# Fitting an antibody to an ArsR family regulator

How does an antibody grip a surface that is both oily and charged? Our site mixes tyrosine rings and prolines, which invite close packing, with lysines, a glutamate and serines, which need polar partners if they are to give up water. It belongs to an ArsR family transcriptional regulator from a Bacteroidota bacterium. All structures here are modeled, and the effects on binding are estimates that no experiment has tested.

The target sequence: METNFAIQIKNPTKRAIIRYLKKHKTSYLGEILKSLSLSYSKGYKYMEELKSEGLVENRLSPPKYNLVE

The starting antibody Fv: VH: QVQLQQSGPGLVKPSQTLSLTCGISGDSISSGYVLYNWLRQSPSRGLEWLGRTDVSSSEPNDYAVSMKSRITINPDTSRNQFSLQLNSVTPEDTAVYYCARMGEGFSGGSPFLIEVWGRGTLVTVSS VL: QSVLTQPPSASGTPGQRVTISCSGSSSNVGRFYVNWYQQVPGKPPKLLIYYSNLRPSGVSDRFSGSKSGTSASLAISGLQSEDEADYYCEALDSSLDSNVFGGGTKLTVL

This is the structural model for those sequences.
């Protein structure tokens, strides 16, 4: 299911984020940025876009990102 | 504990370059998951974020859109410090300038938080 | 002309609850977490609230934050004279690719 979502997403950075979270389960923003060589502003923007699209969430406290089921 | 020590001249003439340096103690500028910022504060505009650098990233620095044409932030890993250069200053650039560390917060596994600030440097741009 | 809008002042008496608002837009507060800073005169800002509603270690539970839509709020319960300071909200803005701040609120304890 998650592999199919990554394939359907056209933006290569968003696909890389999805694949990263599939492998790592949960991750802080900083870990994602460094692993994928993303700048803070763009990376944070992508994560919030994925969240608004229903593909990731960060409901833990303190928040870590994970794929939505 | 991480501390930031700012230095640089407090008076700069119009049209010249404002130059400030921020020294880092208690951590390496090269440590991962940490970003170093410059901000400023004036009575007329309040707090403004100017830009940030990440030594571990190959991406260009992030600069405020309004500042991009005039600003440079340079890390110096050998001296464990980073600098601000702001070209072609006018009196509207008069402000207290802060360097700040954005990285792991008080909780482990932290989000990016601006928790450690320098003391501030008042820079007056005047003839 | 700050990107985020805060009232320029607020006041209360010791023991009261005071709130400070922060109004943004869909490109900032509506999309990203809000942080709050306390600034005592002559000192740099100090992080007070992060991720809209969490407190750093060492910050009193009298301080709380909330966010709804494109607005955020800082609440201070059991007001004390030491709370007299300037308070700023901050968020990332996707249109400006920048951290943006409110204009600040000067809190006076009467």
């Amino acid at each position: 299911m998650e592999t199919n979502f990554a394939i359907q997403i056209k933006n290569p950075t968003k696909r890389a984020i999805i694949r990263y979270l599939k492998k790592h389960k949960t991750s802080y923003l900083g870990e994602i940025l460094k692993s994928l060589s993303l700048s803070y502003s763009k990376g944070y923007k992508y994560m919030e876009e994925l969240k608004s699209e229903g593909l990731v969430e960060n409901r833990l406290s303190p928040p870590k990102y994970n794929l939505v089921e | 504990q991480v501390q930031l020590q700012q230095s640089g001249p407090g008076l700069v003439k119009p049209s010249q370059t404002l130059s400030l340096t921020c020294g880092i103690s208690g951590d390496s500028i090269s440590s991962g998951y940490v970003l170093y910022n410059w901000l400023r504060q004036s009575p007329s505009r309040g707090l403004e974020w100017l830009g940030r650098t990440d030594v571990s990233s190959s991406e260009p620095n992030d600069y405020a859109v309004s500042m991009k044409s005039r600003i440079t932030i340079n890390p110096d890993t050998s001296r464990n410090q980073f600098s601000l250069q702001l070209n072609s200053v006018t009196p509207e650039d008069t402000a207290v300038y802060y360097c700040a560390r954005m990285g792991e917060g008080f909780s482990g596994g932290s989000p990016f938080l601006i928790e450690v600030w320098g003391r501030g440097t008042l820079v007056t741009v005047s003839s | 002309q700050s990107v985020l809008t805060q009232p320029p002042s607020a006041s209360g008496t010791p023991g009261q609850r005071v709130t400070i608002s922060c109004s943004g837009s869909s490109s900032n507060v509506g999309r990203f977490y809000v942080n709050w800073y306390q600034q005592v005169p002559g000192k740099p800002p100090k992080l007070l609230i992060y991720y809209s509603n969490l407190r750093p270690s060492g910050v009193s539970d009298r301080f709380s934050g909330s966010k709804s839509g494109t607005s955020a709020s800082l609440a201070i319960s059991g007001l004390q004279s030491e709370d007299e300071a300037d308070y700023y909200c901050e968020a990332l803005d996707s249109s400006l690719d920048s951290n943006v701040f409110g204009g600040g609120t000067k809190l006076t304890v009467l």

Numbering is sequential along each chain. Antibody residues carry VH or VL, and all others are the target's. Each trial mutates the running best, initially the starting design, which the model cannot place reliably on the target.

## Around the VH loops

Trial 1 changes VH methionine 102 to proline in CDR-H3, where no contacts can yet be assigned. The mutation is predicted to destabilize the complex. Proline restricts the backbone, but with both placements uncertain, we cannot tell whether that is the cause.

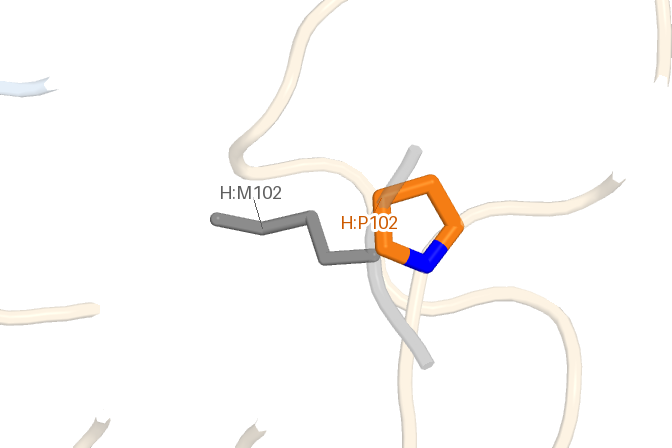
VH methionine 102 to proline, with the old binder laid onto the new pose and no target residue near enough to draw; close-ups show old side chains in gray, new ones in orange and target residues in blue. Dashes in these pictures mark polar contacts in a single prediction; a bond that most other predictions lack is treated as absent in the text.

Trial 2 combines VH serine 107 to methionine, glycine 108 to tryptophan and glycine 109 to tyrosine with VL tyrosine 33 to valine. None of the old residues has known partners. Again the prediction is a less stable complex. The placement stays uncertain, so we cannot separate a bulkier CDR-H3 from the loss of a VL ring.

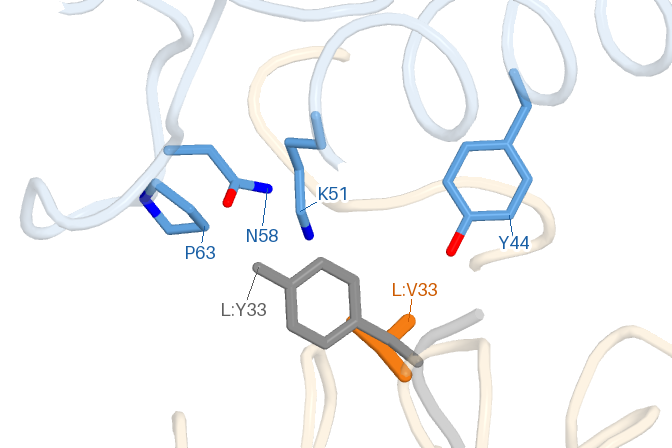
VL tyrosine 33 to valine, with target Tyr44, Lys51, Asn58 and Pro63.

Trial 3 takes VH arginine 52 to serine in CDR-H2, with the arginine's contacts likewise unknown. Predicted stability falls. Serine gives up both reach and charge, though no dependable structure shows whether either matters.

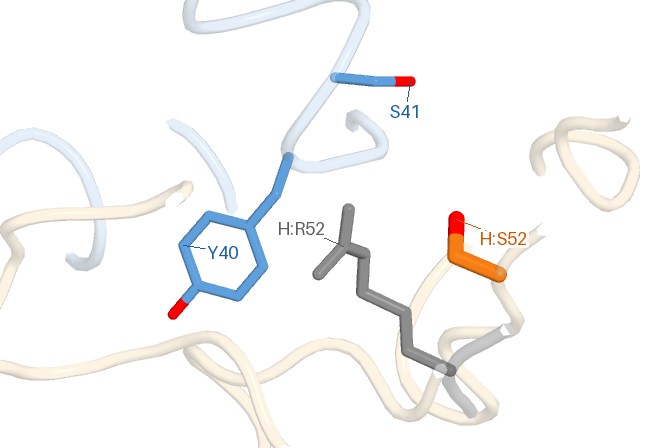
VH arginine 52 to serine, with target Tyr40 and Ser41.

Trial 4 changes VH tyrosine 33 to leucine, glycine 109 to asparagine and phenylalanine 112 to valine, plus VL leucine 92 to valine, all without established contacts. Together they are predicted to destabilize the complex. No clear binding mode emerges to explain why, and we keep the starting design.

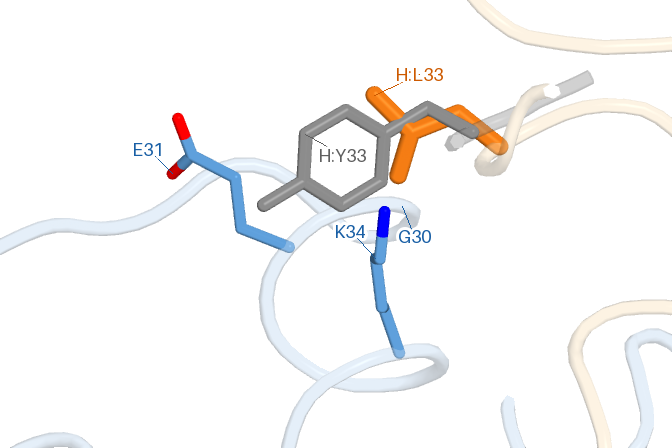
VH tyrosine 33 to leucine, with target Gly30, Glu31 and Lys34.

## The VL loops and the helix around Tyr44

Trial 5 changes VL arginine 31 to serine in CDR-L1, where the arginine has no assignable partner. This mutation is predicted to stabilize the complex and becomes the running best. The antibody now settles into a credible position, with VL Ser31 just brushing Glu48. So light a touch hardly explains the gain. Perhaps a long, positive side chain is awkward near Lys45, despite the neighboring glutamate.

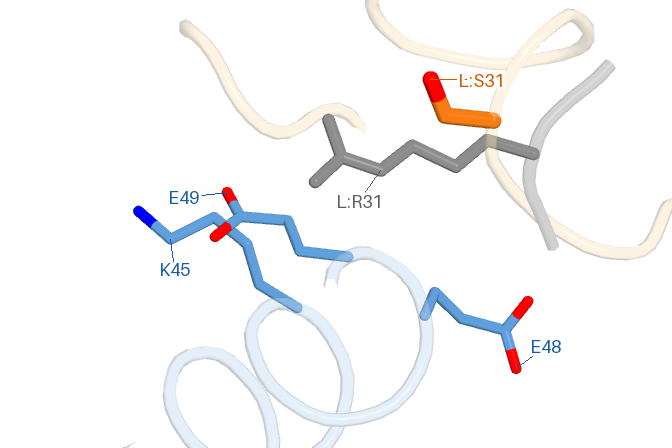
VL arginine 31 to serine, with target Lys45, Glu48 and Glu49.

Trial 6 changes VL leucine 92 to tryptophan in CDR-L3. The leucine rests against Ser41 and Tyr44. A large destabilization is predicted, and the model can no longer place the antibody. The fused rings of tryptophan may be too big for the space against this helix.

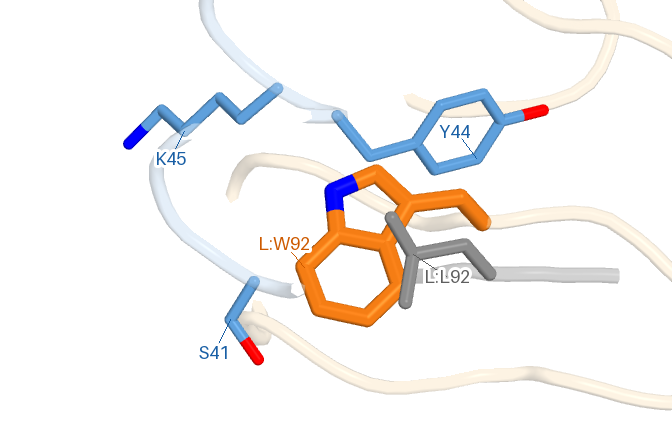
VL leucine 92 to tryptophan, with target Ser41, Tyr44 and Lys45.

Trial 7 combines VH arginine 52 to asparagine, VL tyrosine 33 to methionine and VL aspartate 97 to glutamate. The arginine lies against Tyr40 and hydrogen-bonds to Ser41. The tyrosine packs against Tyr44, bonds to it through the backbone, and also hydrogen-bonds to Lys51 and Asn58. The aspartate forms a salt bridge with Lys45. The set is predicted to destabilize the complex sharply, leaving no reliable placement. Methionine lacks tyrosine's hydroxyl and asparagine lacks arginine's reach, but we cannot apportion the blame.

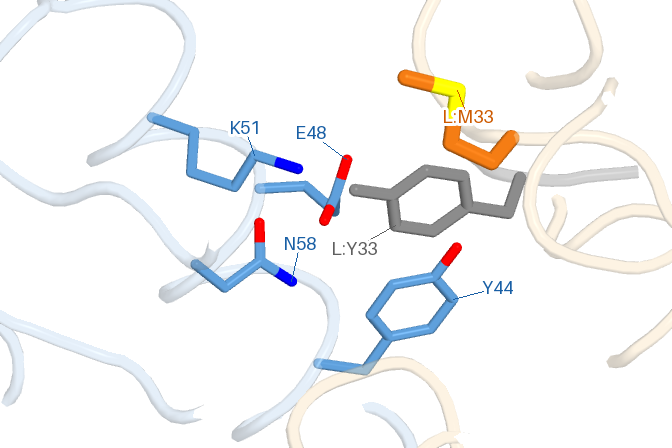
VL tyrosine 33 to methionine, with target Tyr44, Glu48, Lys51 and Asn58.

Trial 8 takes VL serine 94 to isoleucine, at a CDR-L3 position that sits against Lys45. The complex is predicted to be far less stable, and its arrangement becomes uncertain. A branched, oily side chain may crowd the lysine where its charged tip meets VL Asp97.

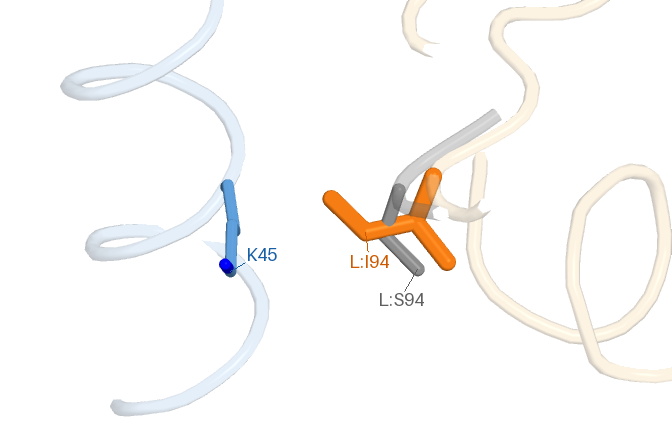
VL serine 94 to isoleucine, with target Lys45.

## CDR-H2 and the stretch from Ser39 to Ser41

Trial 9 changes VH arginine 52 to aspartate, VH glycine 105 to aspartate and VL leucine 54 to glycine. The arginine engages Tyr40 and Ser41, the glycine has no lasting contact, and the leucine grazes Ser61. The model predicts strong destabilization and finds no dependable binding mode. Shortening VH residue 52 and reversing its charge is a plausible cause, though the other mutations may contribute.

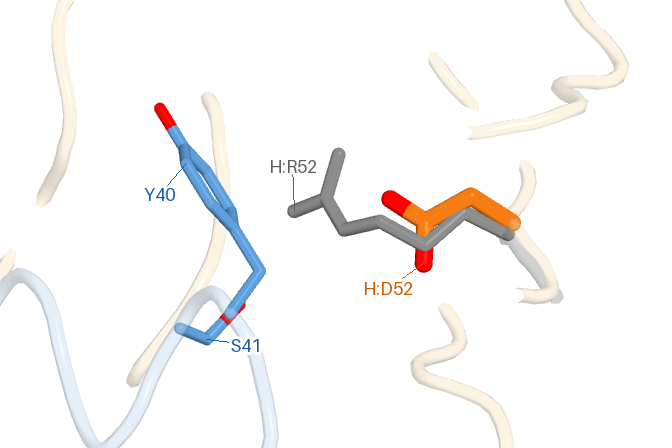
VH arginine 52 to aspartate, with the variant laid onto the earlier design's pose beside target Tyr40 and Ser41.

Trial 10 brings VH arginine 52 to tyrosine and serine 57 to isoleucine, with VL phenylalanine 32 to leucine and serine 94 to glutamine. Besides the arginine's contacts, VH Ser57 skims Leu38, VL Phe32 covers Tyr44, Lys45 and Glu48, and VL Ser94 meets Lys45. Predicted stability drops steeply. With the placement unresolved and several contact positions altered, no single cause stands out.

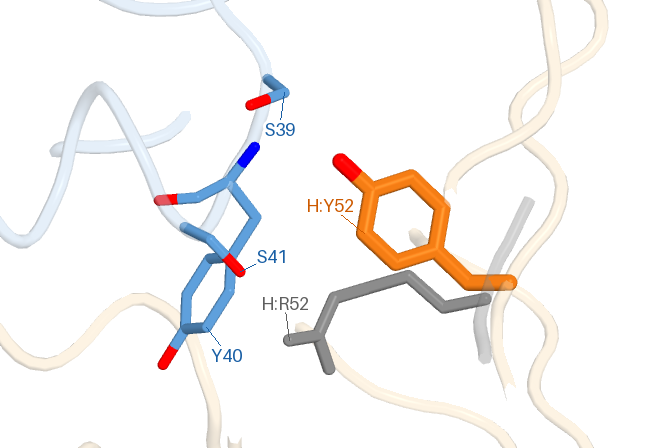
VH arginine 52 to tyrosine, with the variant laid onto the earlier design's pose beside target Ser39, Tyr40 and Ser41.

Trial 11 changes VH proline 60 to alanine, where the proline only just reaches Ser39. This is predicted to stabilize the complex greatly, giving a new running best. The alanine nestles against Ser39, and VH framework Asp62 comes against Ser41. In CDR-H3, VH Ser110 bonds to the Leu29 backbone and VH Pro111 meets Tyr44. Meanwhile, VH Glu59 lets go of Ser37, Leu38 and Ser39. Removing the proline ring probably frees CDR-H2 to sit differently, with effects well beyond the mutated residue.

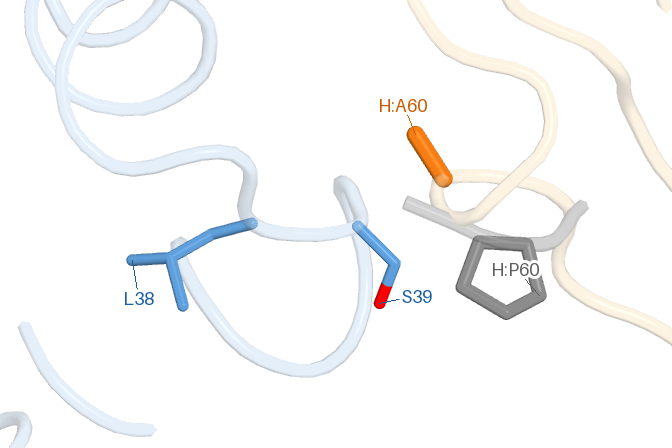
VH proline 60 to alanine, with the old binder laid onto the new pose beside target Leu38 and Ser39.

Trial 12 changes VH arginine 52 to isoleucine alone, with the arginine still engaging Tyr40 and Ser41. The predicted result is a much less stable complex. Isoleucine keeps the Tyr40 packing but cannot hydrogen-bond to Ser41. VH Ser110 and VH Phe112 also lose their bonds to Leu29 and Tyr40, although VH Asp54 gains a salt bridge with Lys34. Taken with the earlier replacements, this suggests the position needs arginine's pairing of a long, flexible stem and a hydrogen-donating tip.

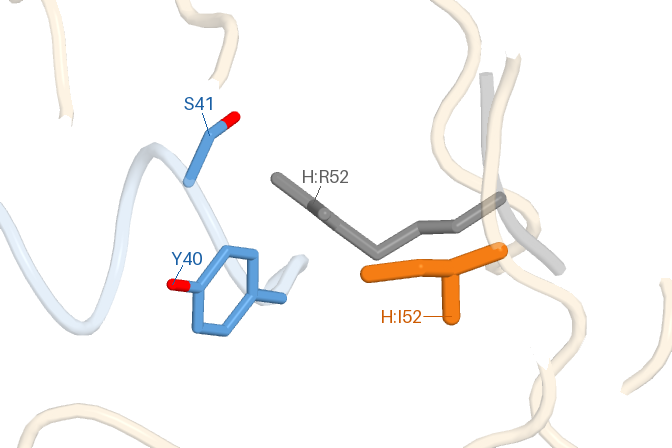
VH arginine 52 to isoleucine, with target Tyr40 and Ser41.

## The loops around Tyr28, Tyr40 and Tyr44

Trial 13 combines VH glycine 103 to glutamate, proline 111 to phenylalanine and phenylalanine 112 to glycine with VL phenylalanine 32 to tyrosine. VH Gly103 has no persistent partner, and VH Pro111 lies against Tyr40 and Tyr44. VH Phe112 covers Leu29, Gly30 and Tyr40, with a backbone hydrogen bond to Tyr40. VL Phe32 covers Tyr44, Lys45 and Glu48. The combination is predicted to stabilize the complex, so we carry it forward.

In effect, a ring moves one position along CDR-H3. VH Phe111 spans Leu29, Tyr40, Tyr44, Pro63 and Tyr65, while VH Gly112 merely skims Tyr40. VL Tyr32 keeps the same partners, and VH Glu103 finds none. Elsewhere, VH Glu104 forms a backbone bond with Gly30 and VH Asp54 pairs with Lys34, while VH Ser110 releases Leu29. Broader aromatic packing may explain the gain, but no mutation is isolated.

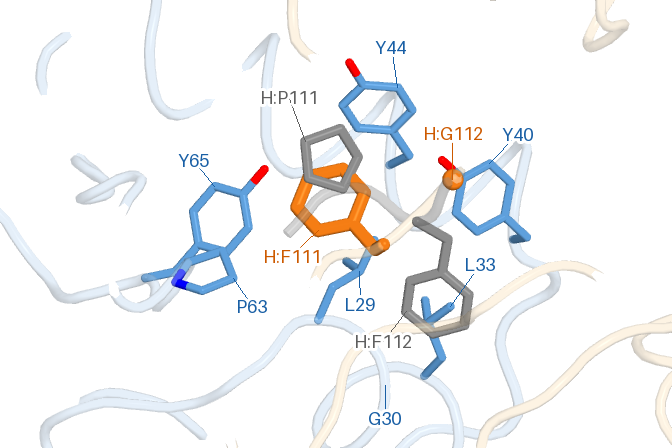
VH proline 111 to phenylalanine and phenylalanine 112 to glycine, with target Leu29, Gly30, Tyr40, Tyr44, Pro63 and Tyr65 among the residues drawn.

Trial 14 changes VH isoleucine 29 to threonine, VH isoleucine 114 to threonine and VL leucine 92 to phenylalanine. Neither isoleucine holds a contact with the target, while the leucine meets Ser41 and Tyr44. Stabilization is predicted, and this becomes the running best.

The threonines also stay clear of the target, but VL Phe92 extends its packing to Lys45, and the antibody shifts. VH Gly32 bonds through its backbone to Lys34, and VH Tyr33 meets Leu33 and Tyr40. The VH Asp54 salt bridge, the VH Glu104 backbone-to-backbone bond and VH Met102's packing against Tyr40 disappear. A single ring may fit where tryptophan does not, although the background has changed and the threonines may share the credit.

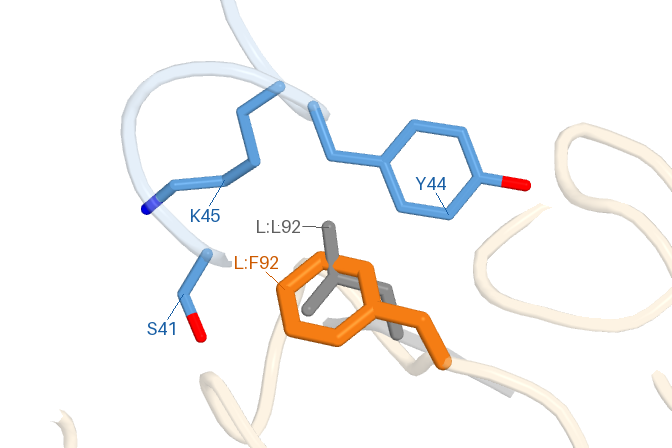
VL leucine 92 to phenylalanine, with target Ser41, Tyr44 and Lys45.

Trial 15 takes VH tyrosine 33 to leucine in CDR-H1, where the ring lies against Gly30, Leu33 and Tyr40. Predicted stability is essentially unchanged, so the tyrosine stays. Leucine reaches the same residues, although VH Glu104 loses a hydrogen bond to the Gly30 backbone. Nonpolar bulk seems to be enough here.

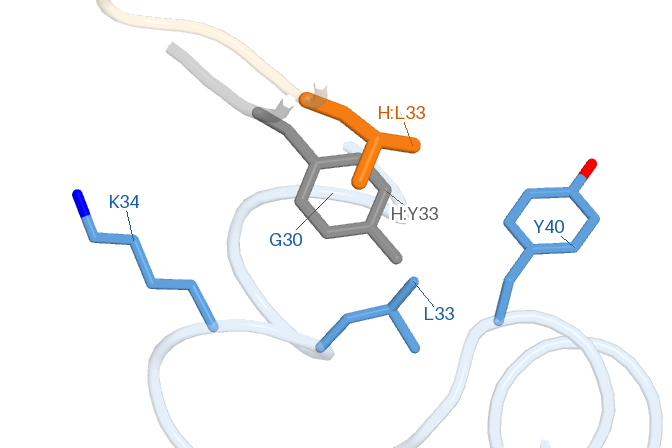
VH tyrosine 33 to leucine, with target Gly30, Leu33, Lys34 and Tyr40.

Trial 16 changes VH phenylalanine 111 to leucine. Since the shift, this ring sits against Tyr28 and Pro62. The mutation is predicted neither to stabilize nor to destabilize the complex appreciably, and the running best stands. Leucine keeps both partners and adds a backbone bond to Tyr28, as does VH Gly109, while VH Phe106 meets Gly30 and Glu31. These additions bring no clear gain, but the position apparently does not require a ring.

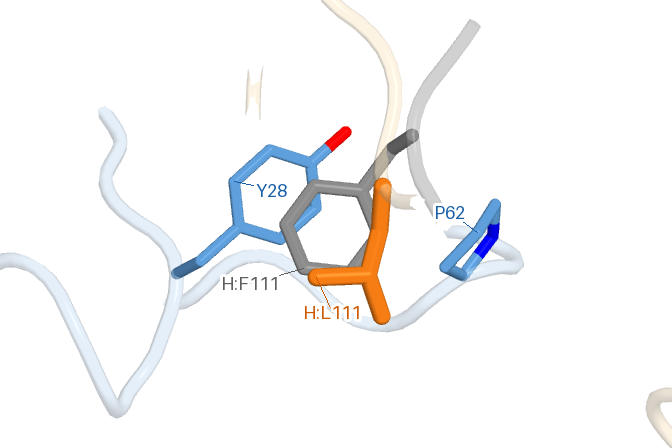
VH phenylalanine 111 to leucine, with target Tyr28 and Pro62.

## The interface as a whole

The best design is that of trial 14, which also carries the mutations of trials 5, 11 and 13. Its interface is modeled with confidence, and the complex is predicted to be far more stable than at the start.

Its sequence: VH: QVQLQQSGPGLVKPSQTLSLTCGISGDSTSSGYVLYNWLRQSPSRGLEWLGRTDVSSSEANDYAVSMKSRITINPDTSRNQFSLQLNSVTPEDTAVYYCARMEEGFSGGSFGLTEVWGRGTLVTVSS VL: QSVLTQPPSASGTPGQRVTISCSGSSSNVGSYYVNWYQQVPGKPPKLLIYYSNLRPSGVSDRFSGSKSGTSASLAISGLQSEDEADYYCEAFDSSLDSNVFGGGTKLTVL

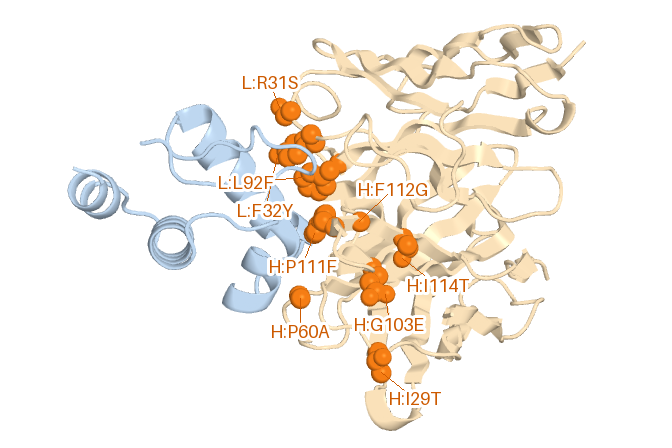
The whole final complex, with the target in pale blue, the antibody in pale orange and side chains that differ from the start as orange spheres.

What does this target want? Around Ser39, Tyr40 and Ser41, the predictions favor arginine at VH 52 and alanine over proline at VH 60, with VH Asp62 supplying hydrogen bonds. Along Tyr44, Lys45 and Glu48, they favor small serines at VL 31 and 94 beside the rings of VL Tyr32, Tyr33 and Phe92, with VL Asp97 pairing with Lys45. The evidence for those rings and that aspartate comes only from contacts and grouped mutations. At VH 33 and 111, which cover the Leu33 and Tyr28 patches, leucine serves about as well as a ring.

The predictions argue against replacing VH Arg52, restoring arginine at VL 31, or putting tryptophan at VL 92 or isoleucine at VL 94. They favor a binder that covers the target's tyrosines while leaving room, and polar partners, for Ser41 and Lys45.